# Side-chain replacements in a nanobody designed against a nuclease-like protein

The target was a nuclease-like protein from the Microgenomates group, possibly a single domain of it.

Target sequence: MATETIRIDKSTEKVVRIIDGDTFEINGGIKVRLIGIDTPEMKNRNMTIDCFALEAKQKLESLLVGKEVFLIKDVSETDKYGRLLRYAFLGDEMINDTLVKGGYAKISTFPPDVKFKDQLLVSERQARESNSGLWSTCE

Starting nanobody, numbered sequentially along the chain: QVQLVESGGGLVQAEGSLRLSCLVSGDIGNPYAMGWYRQAPGKQREFVARIYFGDDAEYADSVRGRFTISKDNSKKTLYLQMGSLQPEDTAVYYCRLGGVGSYWGQGTQVTVSS

The two are predicted to dock like this:
């Protein structure tokens, strides 16, 4: 009979520091990995910094450090390293998507956490076509 | 074409209740969030409540515990149940659809008399 869904109030989480462009830490030493995206690595297997890795980290710092974010999971709670798998929001802005739109991240989706795959693909295409961020600076 | 139409506003005495509706038409895809904002005369539009794509909601401190946001996907309708209304809740209430594109409704007037 009732098809209406009543939503439960949920609290935000304070961002303490940024680890790299797609990973940050909240209160309690808990690490969050942004679903559906992959930023250039601060340290690859060759012990060098990937192109645009520092820019991606600095961008996430400018967006989130000292802020309270709303964290929402897809299907999985954590990855194999114990990091929370989340979409991060400031208001109605999804930070995962903001990074892709700016050319700071590429799409990287893995089942079952694929709810916004198509929307992130659109954002990546737009960033690539406008030569944003890594798409203009890196090969 | 996406359109948002708010309804359910009106005049109510303090401590009363109203239920706002926002009917969504068009193909909205899978929006990141749906929410309510309000604007009192001479003030900037302020956040009231938001429901994210899951079951999670966020409320402004001024309405927490008094207002409840909900949605009914089968009716393509977002709701705001407003209880314990006070004169300072008087405003035009707007619904908003976040995600691909930024969409606003035309607003519905809520007036709370003392």
């Amino acid at each position: 009979m009732a098809t209406e869904t009543i939503r439960i109030d949920k609290s935000t989480e304070k961002v303490v520091r940024i680890i790299d462009g797609d990973t940050f830490e909240i209160n309690g030493g808990i690490k969050v990995r942004l679903i559906g995206i992959d930023t250039p690595e601060m340290k690859n297997r060759n012990m060098t910094i990937d192109c645009f890795a520092l820019e991606a980290k600095q961008k996430l710092e400018s967006l989130l450090v000292g802020k309270e974010v709303f964290l929402i999971k897809d299907v999985s709670e954590t990855d194999k390293y114990g990091r929370l798998l989340r979409y991060a929001f400031l208001g109605d802005e999804m930070i995962n998507d903001t990074l892709v739109k700016g050319g700071y991240a590429k799409i990287s989706t893995f089942p079952p956490d694929v709810k916004f795959k198509d929307q992130l693909l659109v954002s990546e295409r737009q960033a690539r076509e406008s030569n944003s961020g890594l798409w203009s600076t890196c090969e | 074409q996406v359109q948002l139409v708010e309804s359910g506003g009106g005049l109510v005495q303090a401590e009363g209740s109203l239920r706002l509706s926002c009917l969504v038409s068009g193909d909205i895809g899978n929006p990141y969030a749906m929410g309510w904002y309000r604007q009192a005369p001479g003030k900037q539009r302020e956040f009231v409540a938001r429901i994210y794509f899951g079951d999670d909601a966020e409320y402004a401190d001024s309405v927490r515990g008094r207002f409840t946001i909900s949605k009914d996907n089968s009716k393509k309708t977002l709701y705001l149940q407003m209880g314990s209304l006070q004169p300072e809740d008087t405003a035009v209430y707007y619904c908003r659809l976040g995600g691909v594109g930024s969409y606003w409704g035309q607003g519905t007037q809520v007036t709370v008399s003392s």

All structures and outcomes here came from computation, with no affinity measured.

## Trial 1

The CDR2 replacement p.Asp55Arg gave a poorer predicted binder than the starting template. Asp55 had lain against the target's Arg7 in a salt bridge, whereas arginine only grazed target residues Thr5, Arg7 and Lys73. The binder's Asp72 also lost contact with target Thr3. Placing a positive charge beside basic residues probably hurt.

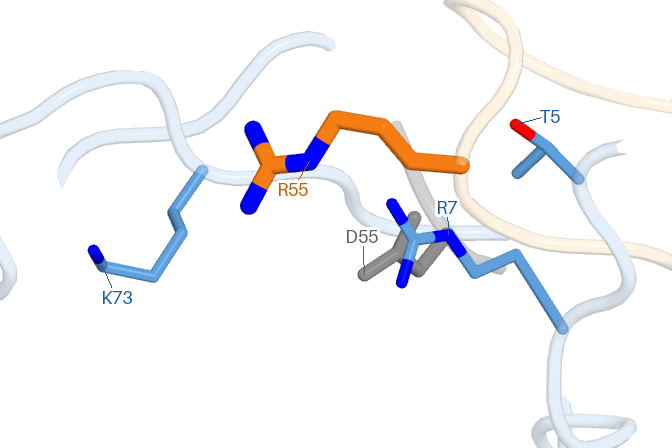
Binder p.Asp55Arg near target Thr5, Arg7 and Lys73, with the old side chain gray, the new one orange and target residues blue. These views use one predicted model apiece and draw its polar contacts as dashes; the text goes by what most predictions agree on, which may be fewer bonds.

## Trial 2

Together, p.Asn30Ile in CDR1 and p.Val100Thr in CDR3 made a better predicted binder, which became the template. Ile30 kept asparagine's packing against target Phe116 and its backbone hydrogen bond to target Gln119. Thr100 brushed the target's Asp97 and Lys101, where valine had made no lasting contact. Isoleucine plausibly suited the aromatic neighbor, but neither replacement was tested alone.

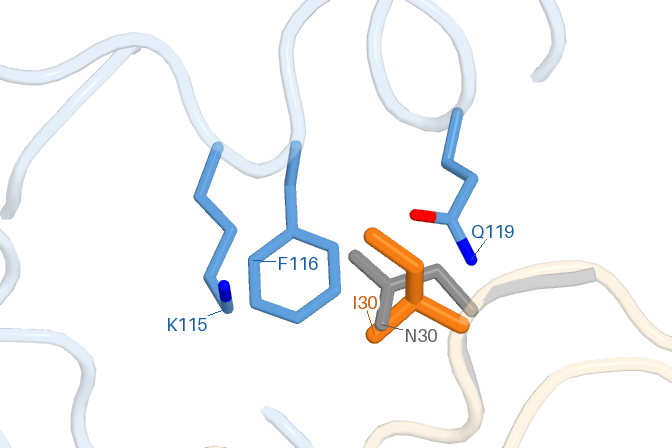
Binder p.Asn30Ile with target Lys115, Phe116 and Gln119.

## Trial 3

With p.Gly54Tyr in CDR2, the nanobody was a much poorer predicted binder. Glycine had just touched target Ile72, and the variant could not be placed reliably. The ring may have lacked room, or the loop may have needed glycine's backbone freedom.

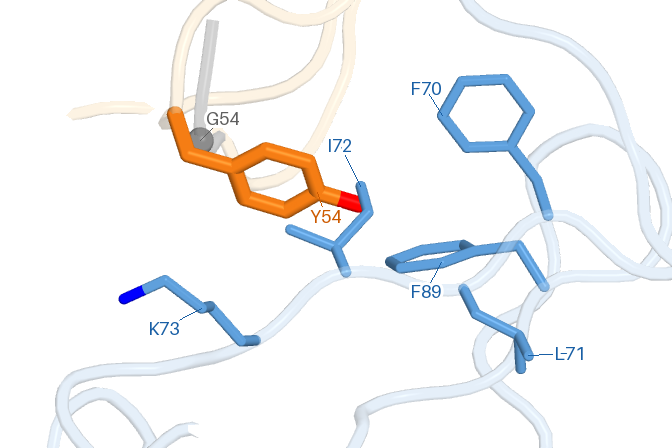
Binder p.Gly54Tyr, laid onto the template's pose, near target Phe70, Ile72 and Lys73.

## Trial 4

A much poorer predicted binder resulted from p.Tyr32Ile in CDR1. Tyr32 had nestled against target Phe89, Met94, Asp97 and Phe116, hydrogen-bonding to Asp97. No dependable binding mode remained, presumably because isoleucine offered neither the broad ring nor the hydroxyl.

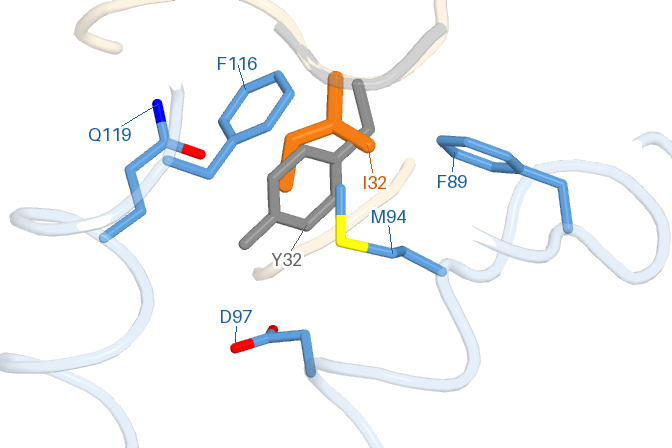
Binder p.Tyr32Ile with target Phe89, Met94, Asp97 and Phe116.

## Trial 5

The p.Thr100Tyr variant was an equally good predicted binder, so CDR3 kept threonine. Light contact with target Asp97 and Lys101 gave way to light contact with target Gln119, suggesting a peripheral position where bulk gained little.

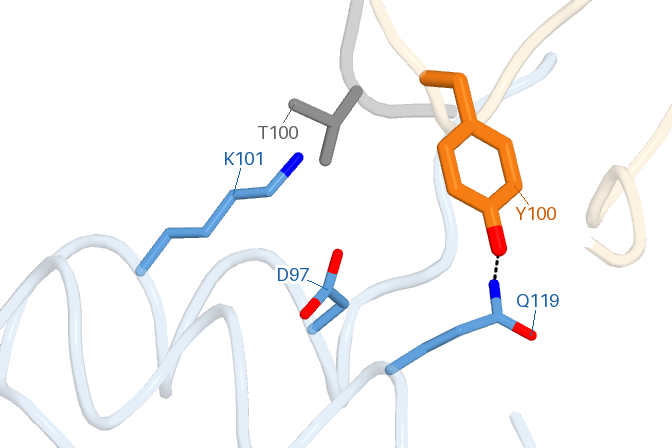
Binder p.Thr100Tyr with target Asp97, Lys101 and Gln119.

## Trial 6

In CDR2, p.Ala57Ile left predicted binding about unchanged and was not kept. Alanine's backbone had hydrogen-bonded to that of target Ile8 and Lys10, while isoleucine merely skimmed target Arg7, Asp9, Lys10 and Phe70. The contacts did not explain why losing those bonds cost so little.

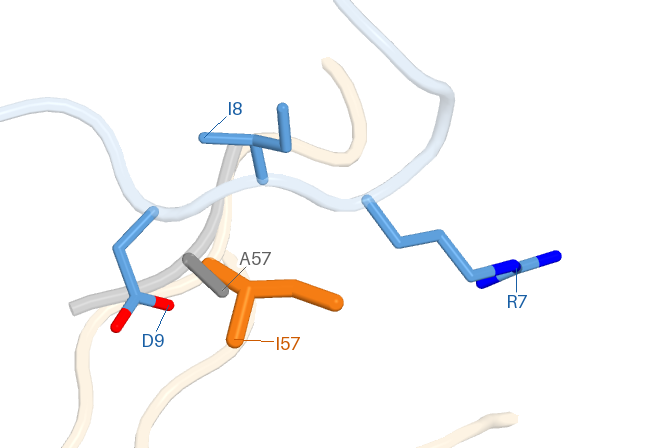
Binder p.Ala57Ile beside target Arg7, Ile8 and Asp9.

## Trial 7

Combining p.Tyr59Asp in CDR2 with p.Gly98Leu in CDR3 produced a comparable predicted binder, and the template stood. Position 59 traded packing on target Asp9 for a salt bridge with target Arg7. Leu98 pressed against target Asp92, which glycine had hardly reached. Elsewhere, binder Arg50 gained a salt bridge to Asp92, while binder Arg64 lost one to Asp9. Gains and losses may have canceled.

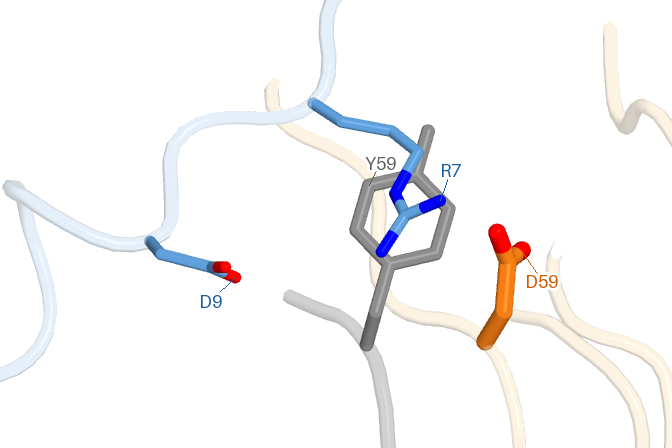
Binder p.Tyr59Asp with target Arg7 and Asp9.

## Trial 8

Adding a hydroxyl in CDR2 through p.Phe53Tyr made the design a poorer predicted binder. Phe53 had sat among target Ile72, Tyr87, Phe89, Lys115 and Phe116. Tyrosine retained only Lys115 and Phe116, and the nanobody shifted. This largely hydrophobic pocket apparently accommodated a polar tip badly.

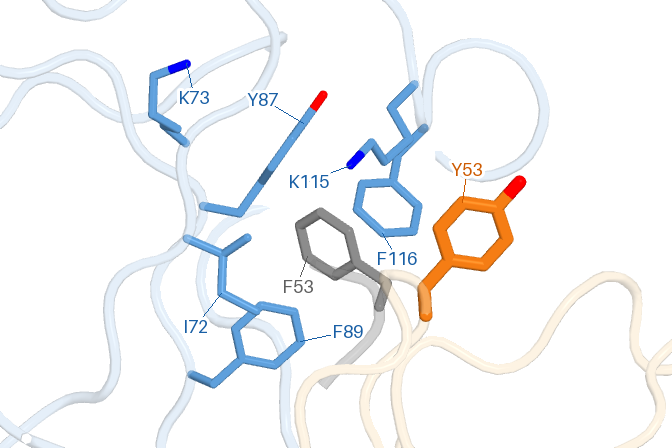
Binder p.Phe53Tyr among target Ile72, Tyr87, Phe89, Lys115 and Phe116.

## Trial 9

The CDR2 pair p.Arg50Asn and p.Tyr52Phe yielded a poorer predicted binder. Arg50 had rested on target Gly91 and Asp92, which the shorter asparagine scarcely reached. Phe52 preserved tyrosine's packing on target Phe70, Ile72 and Phe89, but could not hydrogen-bond to the Gly91 backbone. Either loss might have contributed.

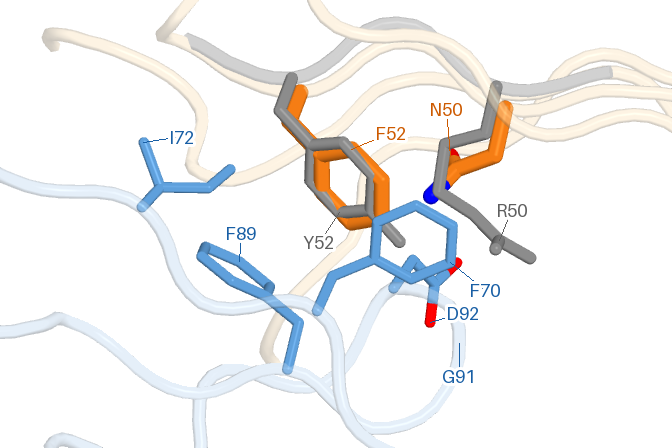
Binder p.Arg50Asn and p.Tyr52Phe with target Phe70, Ile72, Phe89, Gly91 and Asp92.

## Trial 10

On its own, p.Arg50Asn gave a much poorer predicted binder. Arginine's contacts with target Gly91 and Asp92 gave way to an uncertain placement, suggesting that its length and positive charge mattered at this acidic loop. Why the same replacement did less harm alongside p.Tyr52Phe was unclear from the contacts.

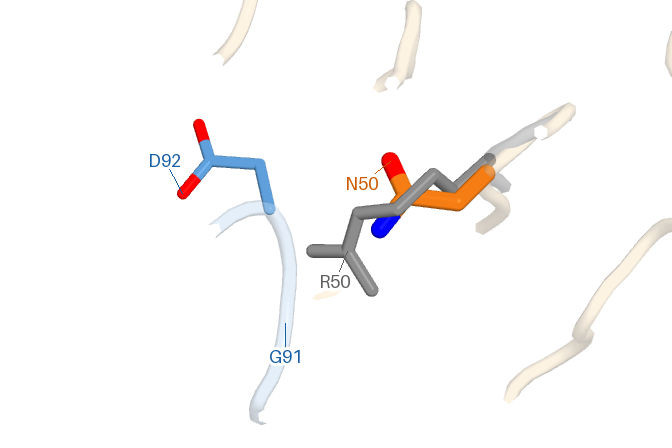
Binder p.Arg50Asn by target Gly91 and Asp92.

## Trial 11

The nanobody carrying p.Arg96Val in CDR3 was a poorer predicted binder. Arginine had packed against target Asp92 and formed a salt bridge with it, while valine made only slight contact. Binder Arg50 picked up a salt bridge and Tyr37 a hydrogen bond to that aspartate, apparently without making up the loss.

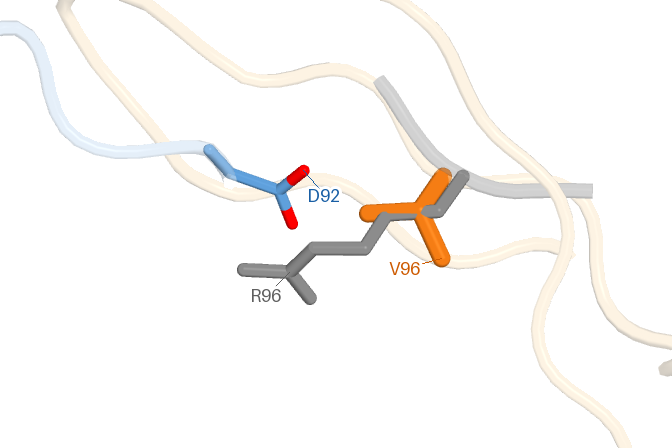
Binder p.Arg96Val facing target Asp92.

## Trial 12

A better predicted binder came from p.Gly98Ala in CDR3, and it became the template. Alanine's methyl group turned a glancing contact with target Asp92 into packing, and binder Ala57 settled against target Arg7. The methyl may have filled a gap or steadied the loop. Leucine had also reached Asp92 in trial 7, but its effect was entangled with p.Tyr59Asp.

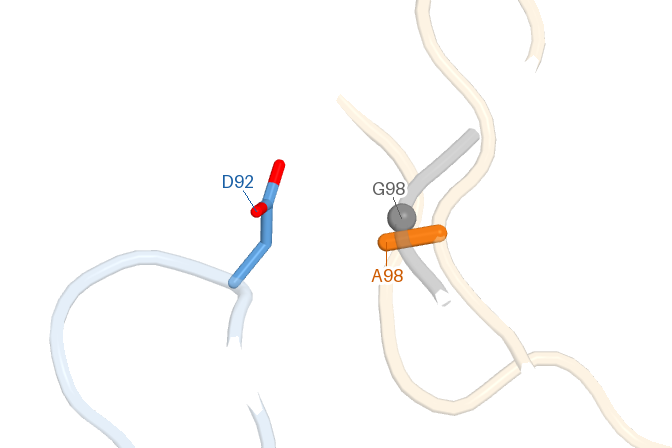
Binder p.Gly98Ala next to target Asp92.

## Trial 13

Introducing p.Ala33Lys in CDR1 with p.Gly99Asn in CDR3 made a much poorer predicted binder. Ala33 had packed against target Asp92, and Gly99 had lightly touched target Asp97 and Lys101. The variant had no trustworthy placement. Lysine may have been too long despite its complementary charge, though the replacements were not separated.

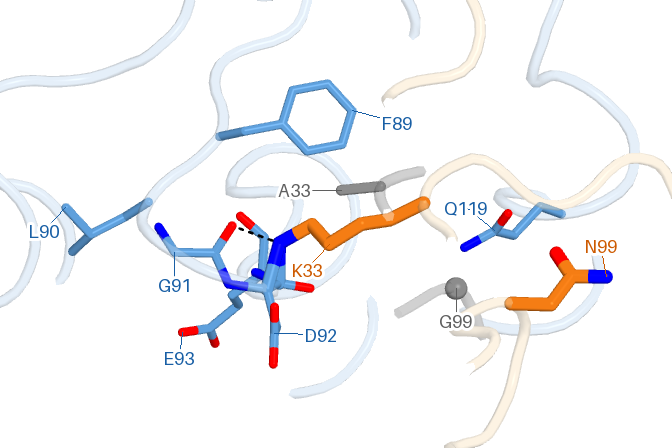
Binder p.Ala33Lys and p.Gly99Asn with target Phe89, Gly91, Asp92 and Gln119.

## Trial 14

Tried on the Ala98 template, p.Gly54Tyr again gave a much poorer predicted binder. Glycine's faint contact was now with target Arg7, and the variant still had no convincing binding mode. Glycine's value probably lay in its size or flexibility.

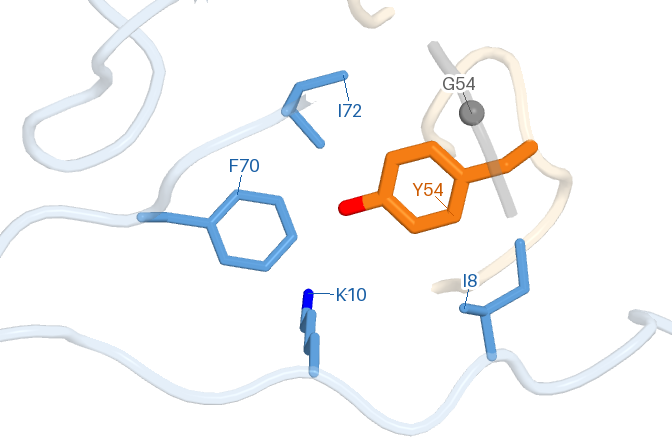
Binder p.Gly54Tyr near target Ile8, Lys10, Phe70 and Ile72.

## Trial 15

The p.Phe53Gln variant was a much poorer predicted binder. Of phenylalanine's partners on the target, glutamine kept only Phe116, losing Ile72, Tyr87, Phe89 and Lys115. Binder Ile30 also came off Phe116. Taken with trial 8, this pointed to a pocket that preferred a nonpolar ring.

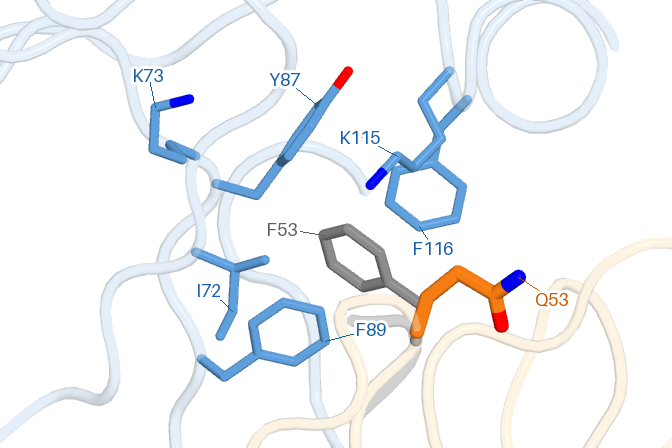
Binder p.Phe53Gln among target Ile72, Tyr87, Phe89, Lys115 and Phe116.

## Trial 16

Neutralizing a CDR2 charge with p.Glu58Gln produced a better predicted binder and a new template. Both side chains packed on target Phe70. Binder Arg50 gained a salt bridge to target Asp92, while binder Ala33 and Arg96 stopped packing on it. That bridge had also appeared in poorer variants, so it could not fully explain the gain. A neutral amide may simply have sat more comfortably against the ring.

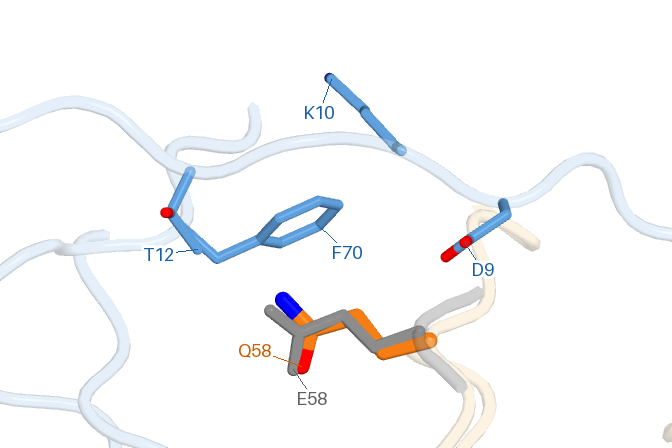
Binder p.Glu58Gln with target Asp9, Lys10, Thr12 and Phe70.

## Trial 17

With p.Gly99Asp in CDR3, the design was a similar predicted binder, and the template was retained. Aspartate, like glycine, only brushed target Asp97 and Lys101. This tolerance hinted that Lys33 had been the larger problem in trial 13, without proving it.

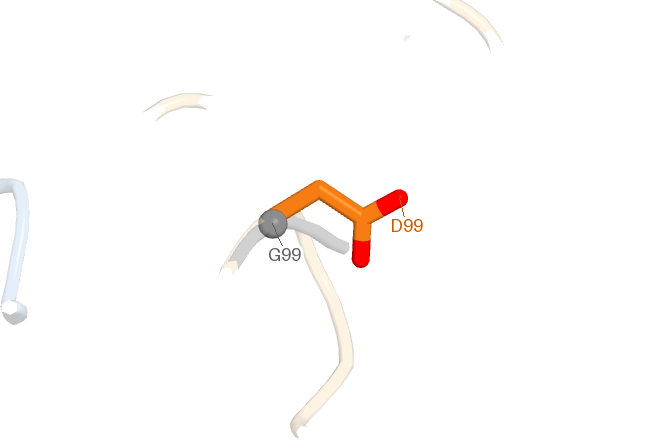
Binder p.Gly99Asp, with no target residue close enough to be drawn.

## The final design and what the target wants

The best design, from trial 16, carried p.Asn30Ile, p.Glu58Gln, p.Gly98Ala and p.Val100Thr. It was a far better predicted binder than the start, with a confidently modelled interface.

Final nanobody: QVQLVESGGGLVQAEGSLRLSCLVSGDIGIPYAMGWYRQAPGKQREFVARIYFGDDAQYADSVRGRFTISKDNSKKTLYLQMGSLQPEDTAVYYCRLAGTGSYWGQGTQVTVSS

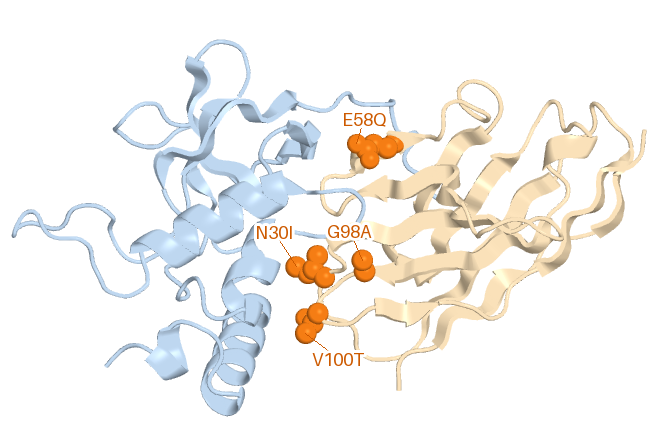
The final complex, with the target pale blue, the binder pale orange and side chains that differ from the start as orange spheres.

The predictions favored aromatic side chains over the target's hydrophobic patch. Binder Phe53 filled the pocket around Ile72, Tyr87, Phe89 and Phe116, while binder Tyr32 combined packing with a hydrogen bond to target Asp97. Binder Tyr52 covered target Phe70, Ile72 and Phe89, although its hydroxyl was never tested separately.

Around that patch, the models preferred complementary charges: binder Asp55 opposite target Arg7, and binder Arg50 and Arg96 at target Asp92. Further salt bridges, never tested directly, joined binder Arg19, Asp56 and Arg64 to target Glu4, Lys10 and Asp9, respectively.

The predicted gains came from modest changes to the binder: alanine at 98, neutral glutamine at 58, and Ile30 with Thr100 as a pair. Positions 57, 99 and 100 tolerated the single replacements tried. The predictions argued against bulk at 54, polar groups at 53, isoleucine at 32, a positive charge at 55, short neutral residues at 50 or 96 and, less certainly, a long side chain at 33.